The target is the RNA polymerase-binding transcription factor DksA from Desulfovibrionaceae: MTEAQKMEFKRFAEEEMDALKVEIPRLAEQVKPVAPDNAIGRISRMDTIVNQSVAEAQLSKARVRLARLEEALKRVDEDEDFGLCLDCGEPIPMARLKVMPETAYCVDCAE

The starting design is an 87-residue minibinder: SMTREELLQLMKDLAEKNGFRNPAYFFDNFIIYVEILAKFDPKLKGFAEELKAYQKEFLRKDFDGLTFAEIIEMMADSIYKIYEKNQ

The two are predicted to dock like this:
Amino acid sequence: MTEAQKMEFKRFAEEEMDALKVEIPRLAEQVKPVAPDNAIGRISRMDTIVNQSVAEAQLSKARVRLARLEEALKRVDEDEDFGLCLDCGEPIPMARLKVMPETAYCVDCAE
Amino acid sequence: SMTREELLQLMKDLAEKNGFRNPAYFFDNFIIYVEILAKFDPKLKGFAEELKAYQKEFLRKDFDGLTFAEIIEMMADSIYKIYEKNQ
Repeated sequence: MTEAQKMEFKRFAEEEMDALKVEIPRLAEQVKPVAPDNAIGRISRMDTIVNQSVAEAQLSKARVRLARLEEALKRVDEDEDFGLCLDCGEPIPMARLKVMPETAYCVDCAE
Repeated sequence: SMTREELLQLMKDLAEKNGFRNPAYFFDNFIIYVEILAKFDPKLKGFAEELKAYQKEFLRKDFDGLTFAEIIEMMADSIYKIYEKNQ
């Protein structure tokens, strides 16, 4: 990657990390149990279970994504092969890196 | 059953609630939402499966020059076609 491409990548990655640092505490509050609903029936309880399950899955994904972005920011300056697909070795397009700064795989190799 | 306008509003609400500004991250989180709903409504399993298959194609698109709002509109059009197909 050129120096300009590295700086562009860092900017996008840092912006995404900033968003995750706001999102993770918010999700952590959403996974906490809510007070029992004595006035609403089984349907209201089911909606609560779905919302908690979504928040739990989102929180898990957000924490993994933050860790991957932190690792990517370390590698961008330290690893000469940064920006190459780990499977096929081809350059990952900048358009993909702008969308997914933490990715180590091109679209064809990502599963 | 959900209309295109209802889907678009749902996606806007999810993006605003979570502060999403990255289309790949938004799409990934939307798939999570549908997959969990599919555990409670088996009619959504086909929709969830096809969303996961489509994600790869969506992420090949060039987003340069588009606002996030324009990308959400584009996602909603594609997702709604998948939703309709699986009704």

The target site is mostly helical. It offers a nonpolar strip (Ile49, Val50, Val54, Ala57), acidic residues (Glu16, Glu23), basic residues (Arg26, Lys61, Arg65) and a second nonpolar patch (Val99, Met100, Val107) beside Asp108. All structures and binding effects here are computed, not measured. Each trial mutates the parent sequence, meaning the best design so far.

Does Asp64 to Gly, in a binder loop, strengthen binding? The starting design has no reliable placement on the target, so Asp64 has no known partners. No, predicted binding gets weaker. The variant cannot be placed either, leaving no contacts to explain the result.

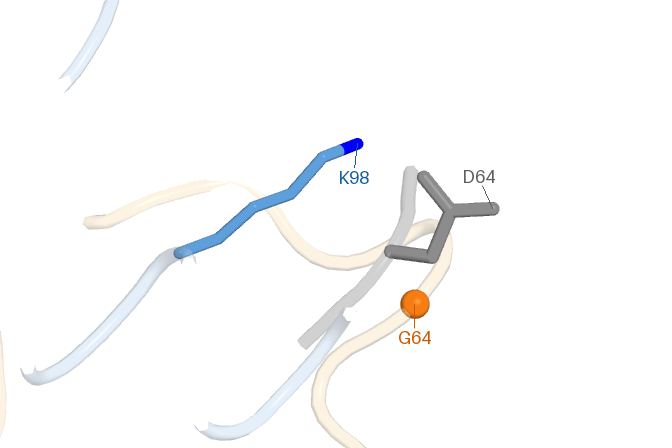
Asp64 to Gly is shown near target Lys98, with the old side chain gray, the new one orange and the target blue. Here and below, any dashes link polar atoms that lie close in one sampled model; the text goes by what most predictions agree on, which may be fewer bonds.

Could Phe63 to Tyr, which adds a hydroxyl to the neighboring loop residue, give a tighter hold? No, the predicted hold is looser. The binder's position remains uncertain, as does the reason, and Phe63 stays.

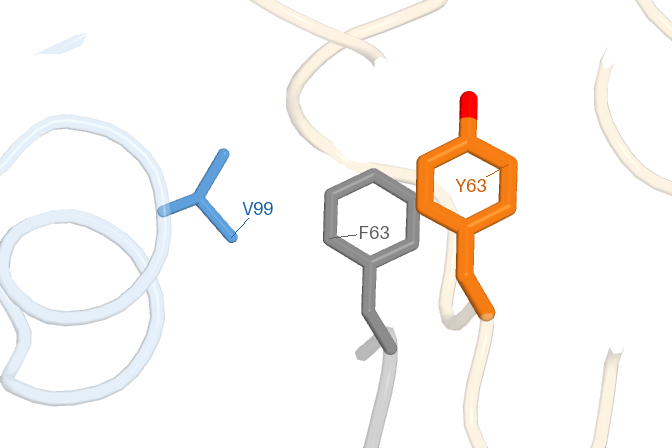
Phe63 to Tyr is shown with target Val99.

Should we expect Lys17 to Tyr in helix 1, Asn22 to Arg in a loop and Lys56 to Trp in helix 3 to leave binding intact, or change it? The prediction is a change for the worse. With neither design reliably placed, the loss cannot be traced to any one mutation, and none is kept.

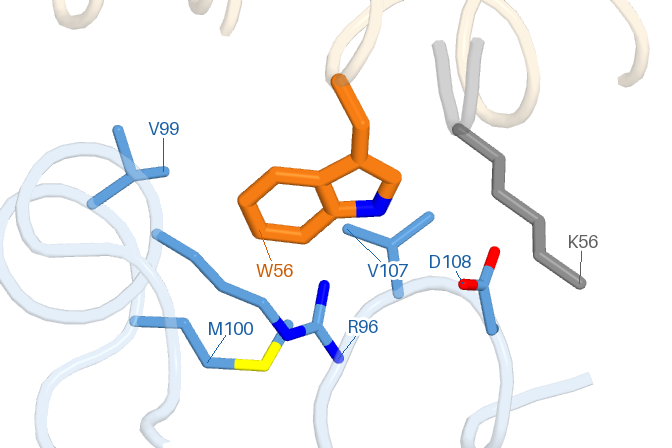
Lys56 to Trp is shown with target Arg96, Val99, Met100, Val107 and Asp108.

Does Asn18 to Tyr, in helix 1 of this still unplaced binder, reduce affinity? No, it raises predicted affinity greatly, and the variant becomes the parent sequence. The binder now takes a defined position. Tyr18 packs against target Val54 and Gln58, hydrogen-bonds to target Asn51 and makes a backbone hydrogen bond to target Arg26. A broad ring with a polar tip plausibly suits this boundary between nonpolar and polar surface.

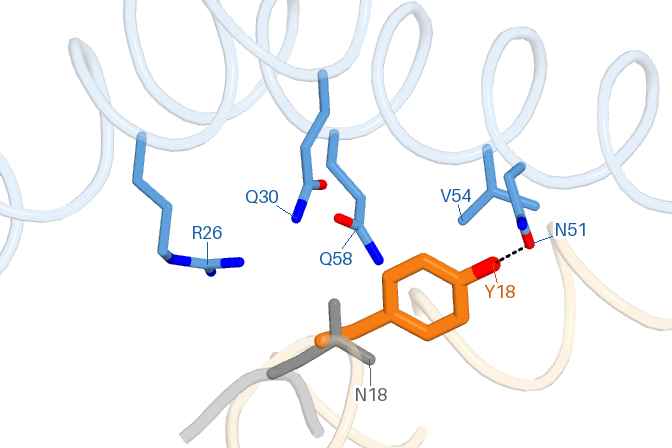
Asn18 to Tyr is shown with target Arg26, Asn51, Val54 and Gln58, the old binder laid onto the new pose.

Binder Arg60, in helix 3, lies against target Val107 and forms a salt bridge with target Asp108. What is the likely effect of Arg60 to Ala? Likely a large loss in binding, so arginine stays. The modelled complex becomes uncertain again, probably because alanine supplies neither the reach for packing nor the charge for the bridge.

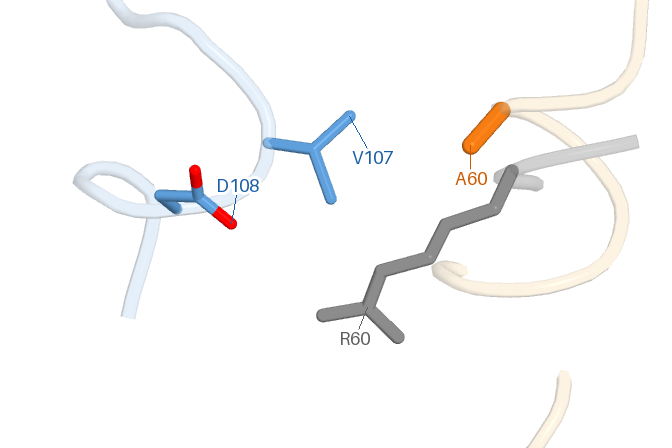
Arg60 to Ala is shown with target Val107 and Asp108.

Binder Lys17 hydrogen-bonds to target Asn51, while Tyr18 contacts target Arg26, Asn51, Val54 and Gln58. Binder Arg21, in a loop, pairs with target Glu16 and Glu23, touches Ala19 and sits near the like-charged Arg65. Are Lys17 to Met, Tyr18 to Val and Arg21 to Glu worth making together? Probably not: binding is predicted to fall sharply, and the set is dropped. No dependable binding position remains. Placing an acid beside the target's glutamates could be responsible, as could losing the ring or the hydrogen bonds.

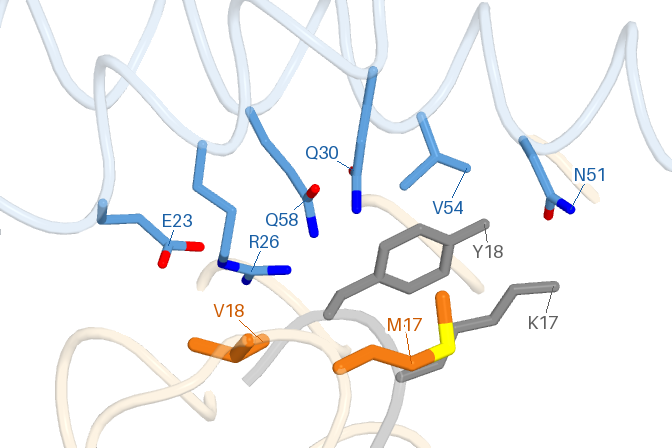
Tyr18 to Val and Lys17 to Met are shown with target Arg26, Asn51, Val54 and Gln58.

Does Arg21 to Ser alone, replacing that partner of target Glu16 and Glu23, strengthen binding? No, predicted binding gets much weaker, and Arg21 stays. Serine makes no lasting contact with the target, which suggests that this parent relies on a long, positive side chain to reach the acidic patch.

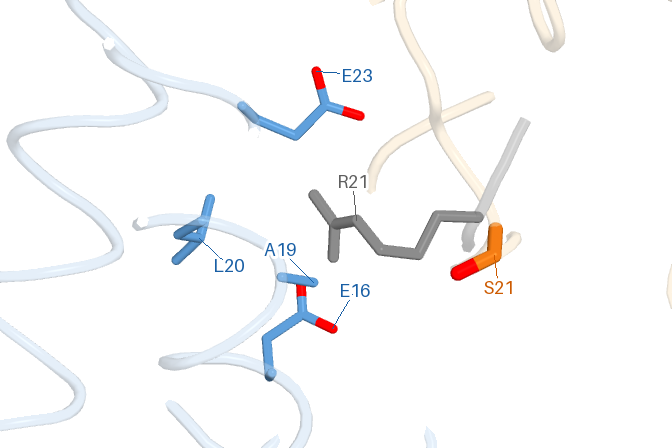
Arg21 to Ser is shown with target Glu16, Ala19, Leu20 and Glu23.

Binder Phe63 only grazes target Val99. Could Phe63 to Met give a tighter hold? No, a looser hold is predicted, and the parent is unchanged. Methionine finds no steady partner, and binder Asp28 stops packing against target Lys61. Since tyrosine also fares worse here, phenylalanine may support the loop's shape, though the contacts do not establish that.

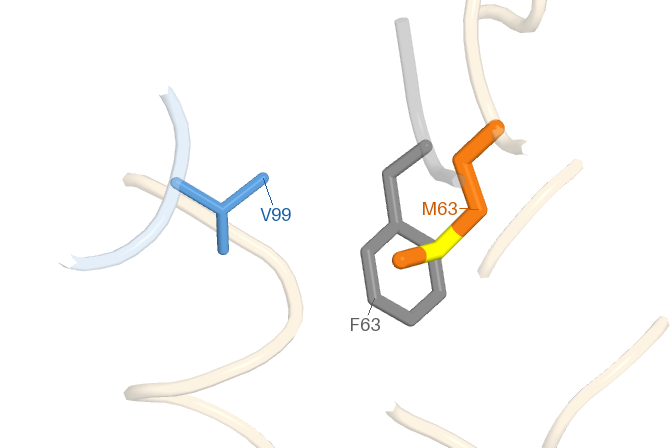
Phe63 to Met is shown with target Val99.

In binder helix 2, Ala24 brushes target Val99 and Met100, while Tyr25 packs against target Glu16, Arg65, Met100 and Glu102, hydrogen-bonding to the last. Binder Asp62, in a loop, skims target Ala95. Should we expect Ala24 to Phe, Tyr25 to Met and Asp62 to Leu to leave binding intact, or change it? They change predicted binding much for the worse and are discarded. The binder loses its defined placement. Crowding at position 24 or lost polar contacts might contribute, but the trial cannot separate them.

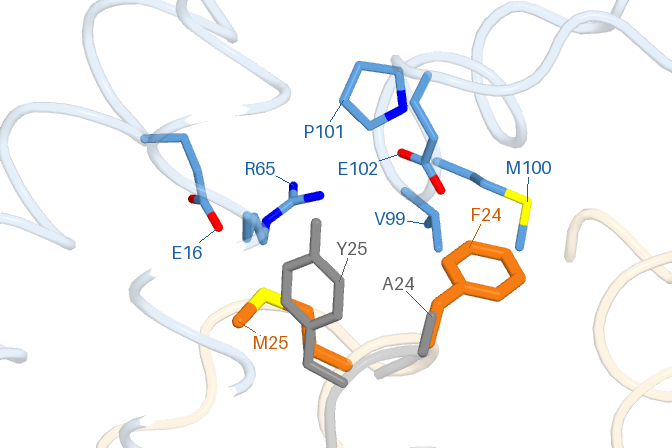
Tyr25 to Met and Ala24 to Phe are shown with target Glu16, Arg65, Val99, Met100 and Glu102.

Does Tyr25 to Arg, replacing the same ring among target Glu16, Arg65, Met100 and Glu102, reduce affinity? No, it raises predicted affinity and enters the parent sequence. Arg25 forms a salt bridge with target Glu16, while binder Arg21 loses its own bridge to that residue. Arg25 also lies against target Arg65 despite their like charges. Pairing with the acid from this position seems to outweigh the repulsion.

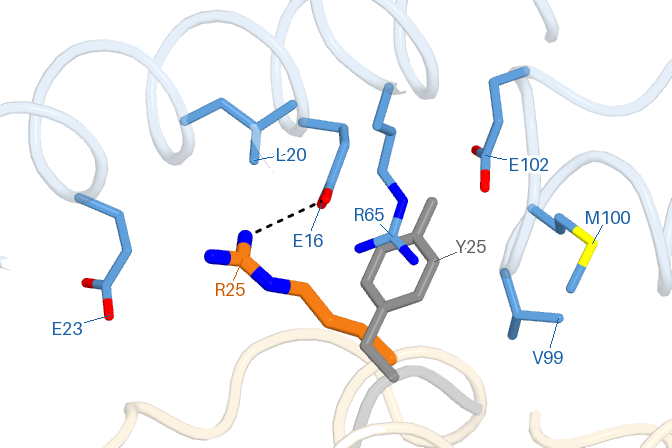
Tyr25 to Arg is shown with target Glu16, Glu23, Arg65, Met100 and Glu102.

Binder Ile32, in helix 2, rests on target Val54, Ala57 and Lys61. What is the likely effect of Ile32 to Asp? Likely no real change in binding, so isoleucine stays. Aspartate trades that packing for a salt bridge with target Lys61. Elsewhere, binder Tyr18, Arg21 and Leu59 gain contacts with target Gln30, Glu16 and Val107 respectively, while binder Pro23 leaves target Val99. The gains and losses appear to cancel.

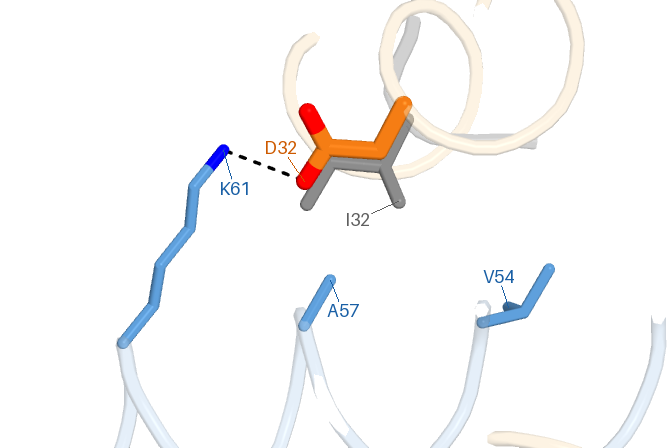
Ile32 to Asp is shown with target Val54, Ala57 and Lys61.

Consider Lys17 to Glu, which reverses the charge of a residue hydrogen-bonded to target Asn51. Is it worth it? Probably not: binding is predicted to fall, and lysine stays. Glu17 makes a backbone hydrogen bond to target Arg26, and binder Arg25 gains a bridge to target Glu23. However, binder Tyr18 comes off target Val54, and binder Lys56 loses its hydrogen bond to the backbone of target Asp108. Those losses may outweigh the new contacts.

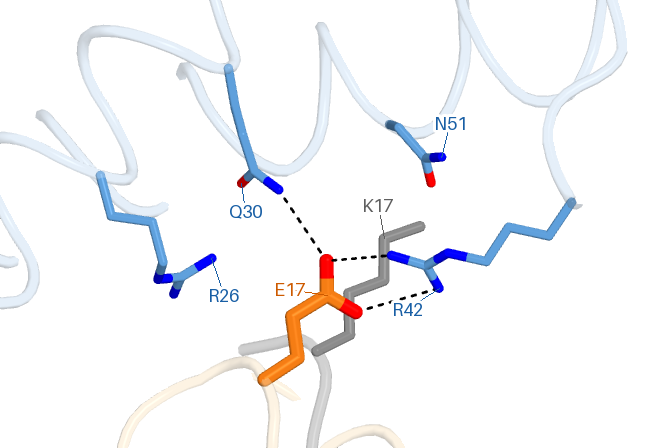
Lys17 to Glu is shown with target Arg26, Gln30, Arg42 and Asn51.

Binder Ile31, in helix 2, has no regular contact with the target. Does Ile31 to Leu strengthen binding? Yes, it strengthens predicted binding and is carried forward. Leucine has no steady target partner either, but binder Arg21 regains its bridge to target Glu16, Arg25 pairs with target Glu23, and Ile32 packs against target Gln58. A change in side-chain shape may adjust how the helix sits and so help its neighbors.

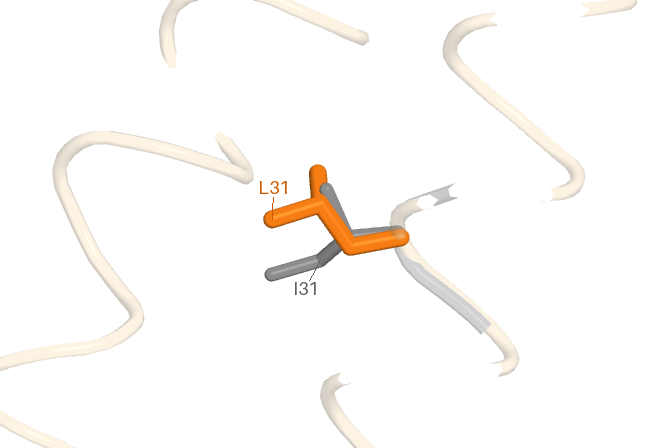
Ile31 to Leu is shown, with no target residue close enough to draw.

Binder Asn29, also in helix 2, lies against target Gln58. Could Asn29 to Lys give a tighter hold? No, the predicted hold is far looser, and asparagine stays. The complex can no longer be placed with confidence. A longer, positive side chain may fit poorly on a target helix that also carries Lys61 and Arg65.

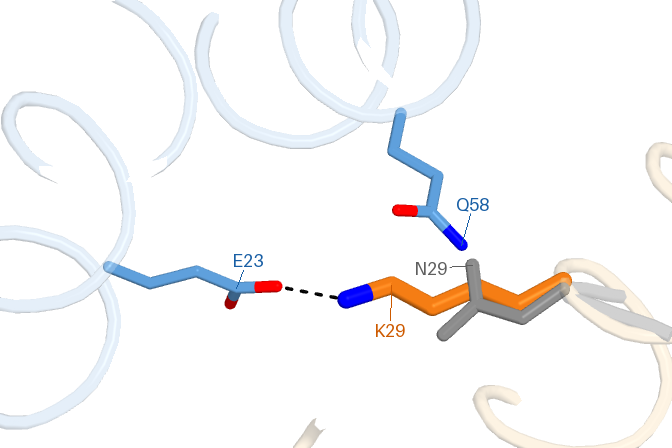
Asn29 to Lys is shown with target Glu23 and Gln58.

Binder Tyr18 now packs against target Val54 and Gln58, loop residue Phe20 has no steady partner, and Ile36 in helix 2 covers target Val50, Ser53 and Val54. Should we expect Tyr18 to Asn, Phe20 to Gln and Ile36 to Val to leave binding intact, or change it? The prediction is a change for the better, and all three enter the parent sequence.

Asn18 packs against and hydrogen-bonds to target Arg26, Gln20 just reaches target Glu23, and Val36 keeps isoleucine's partners. Binder Asn22, Asp28 and Asn29 gain contacts with target Glu16, Arg65 and Gln58 respectively. Binder Arg21 lets go of target Glu16 and Ala19, while Arg25 no longer sits close to the charge of target Arg65. This rearranged polar network may explain the gain, though no single mutation can be credited. The return to Asn18 suggests that tyrosine's value depends on the surrounding sequence.

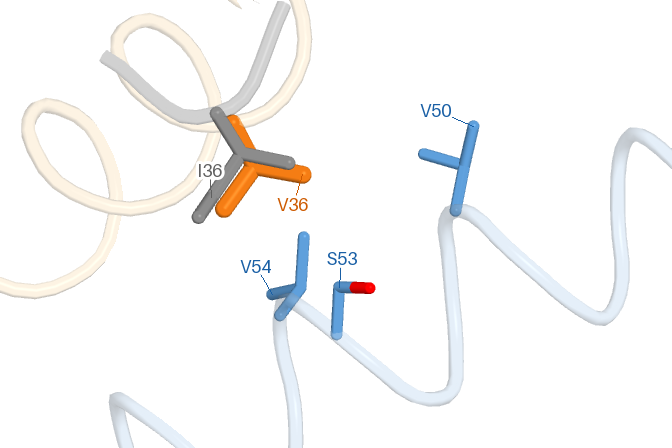
Ile36 to Val is shown with target Val50, Ser53 and Val54.

With Asn18 on target Arg26, binder Asp28 in helix 2 bridges to target Lys61 and Arg65, and binder Lys56 contacts target Val107 and the Ala110 backbone. Do Asn18 to Tyr, Asp28 to Trp and Lys56 to Thr reduce affinity? Yes, predicted affinity drops steeply, and the parent stands. The binder shifts: Tyr18 meets target Gln58, Trp28 lies on target Lys61, Ala62 and Arg65, and Thr56 touches target Ala95 and Val99. Despite new packing elsewhere, binder Asn22 loses target Glu16 and Val99. Giving up the Asp28 salt bridges is one plausible cost.

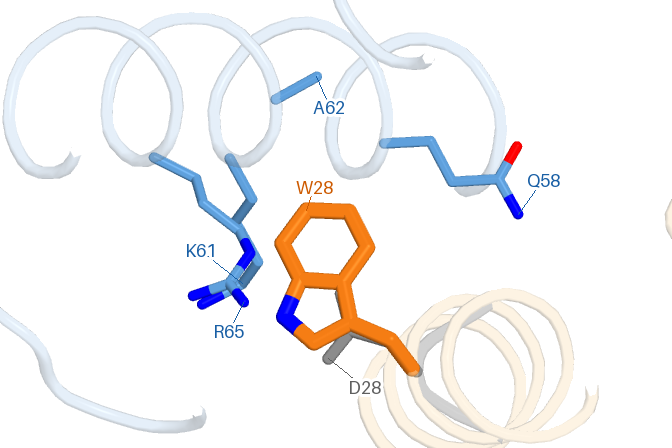
Asp28 to Trp is shown with target Gln58, Lys61, Ala62 and Arg65, the old binder laid onto the new pose.

Binder Asn22 hydrogen-bonds to target Glu16 and the Val99 backbone. In helix 3, Lys56 contacts target Val107 and Ala110, and Leu59 rests on target Met100. What is the likely effect of Asn22 to Met, Lys56 to Ile and Leu59 to Ile? Likely a large loss in binding, so none is kept. Met22 packs against target Phe12, Lys98 and Val99, but neither isoleucine keeps a steady contact. Binder Asn18 also leaves target Arg26, and Arg25 returns to the like-charged target Arg65. The new packing apparently cannot replace the lost hydrogen bonds and helix 3 contacts.

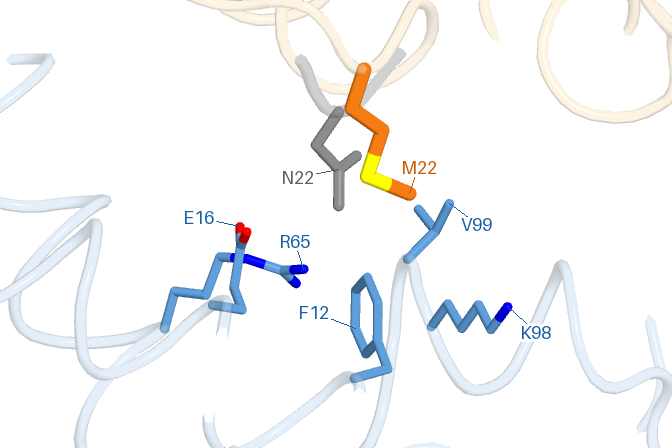
Asn22 to Met is shown with target Phe12, Glu16, Arg65, Lys98 and Val99.

The best design overall differs from the start by Phe20 to Gln, Tyr25 to Arg, Ile31 to Leu and Ile36 to Val, and is predicted to bind far better: SMTREELLQLMKDLAEKNGQRNPARFFDNFLIYVEVLAKFDPKLKGFAEELKAYQKEFLRKDFDGLTFAEIIEMMADSIYKIYEKNQ

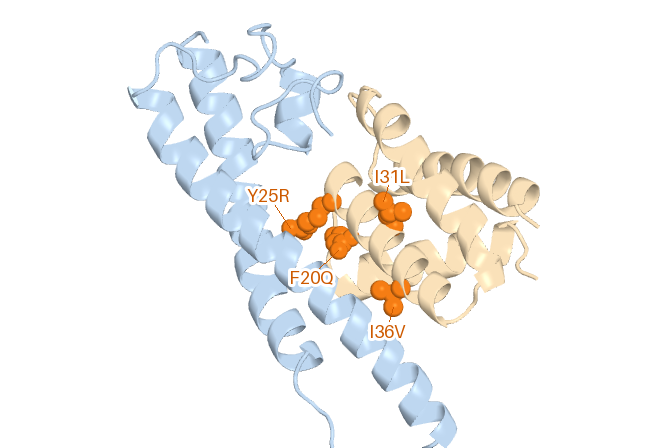
The final complex is shown with the target pale blue, the binder pale orange and side chains that differ from the start as orange spheres.

Against this target, the predictions favor a helix 2 that matches both charge and nonpolar surface. Positive Arg25 pairs with target Glu16 and Glu23, and negative Asp28 with target Lys61 and Arg65. Binder Ile32, Tyr33, Val36, Leu37 and Phe40 cover the target helix from Ile49 to Lys61, although position 32 also tolerates aspartate. Leucine is favored at position 31, apparently for indirect reasons.

Around that helix, the predictions favor short hydrogen-bonding side chains such as binder Asn18, Asn22 and Asn29, with compact Pro23 and Ala24 against target Val99. In helix 3, Leu59 covers target Met100, while the long, positive Lys56 and Arg60 lie on target Val107 and reach Ala110 and Asp108 respectively. Single mutations argue against shortening Arg21 or Arg60, putting lysine at 29 or glutamate at 17, or replacing Phe63. The combined trials also caution, less specifically, against trading the binder's salt bridges and hydrogen bonds for nonpolar bulk.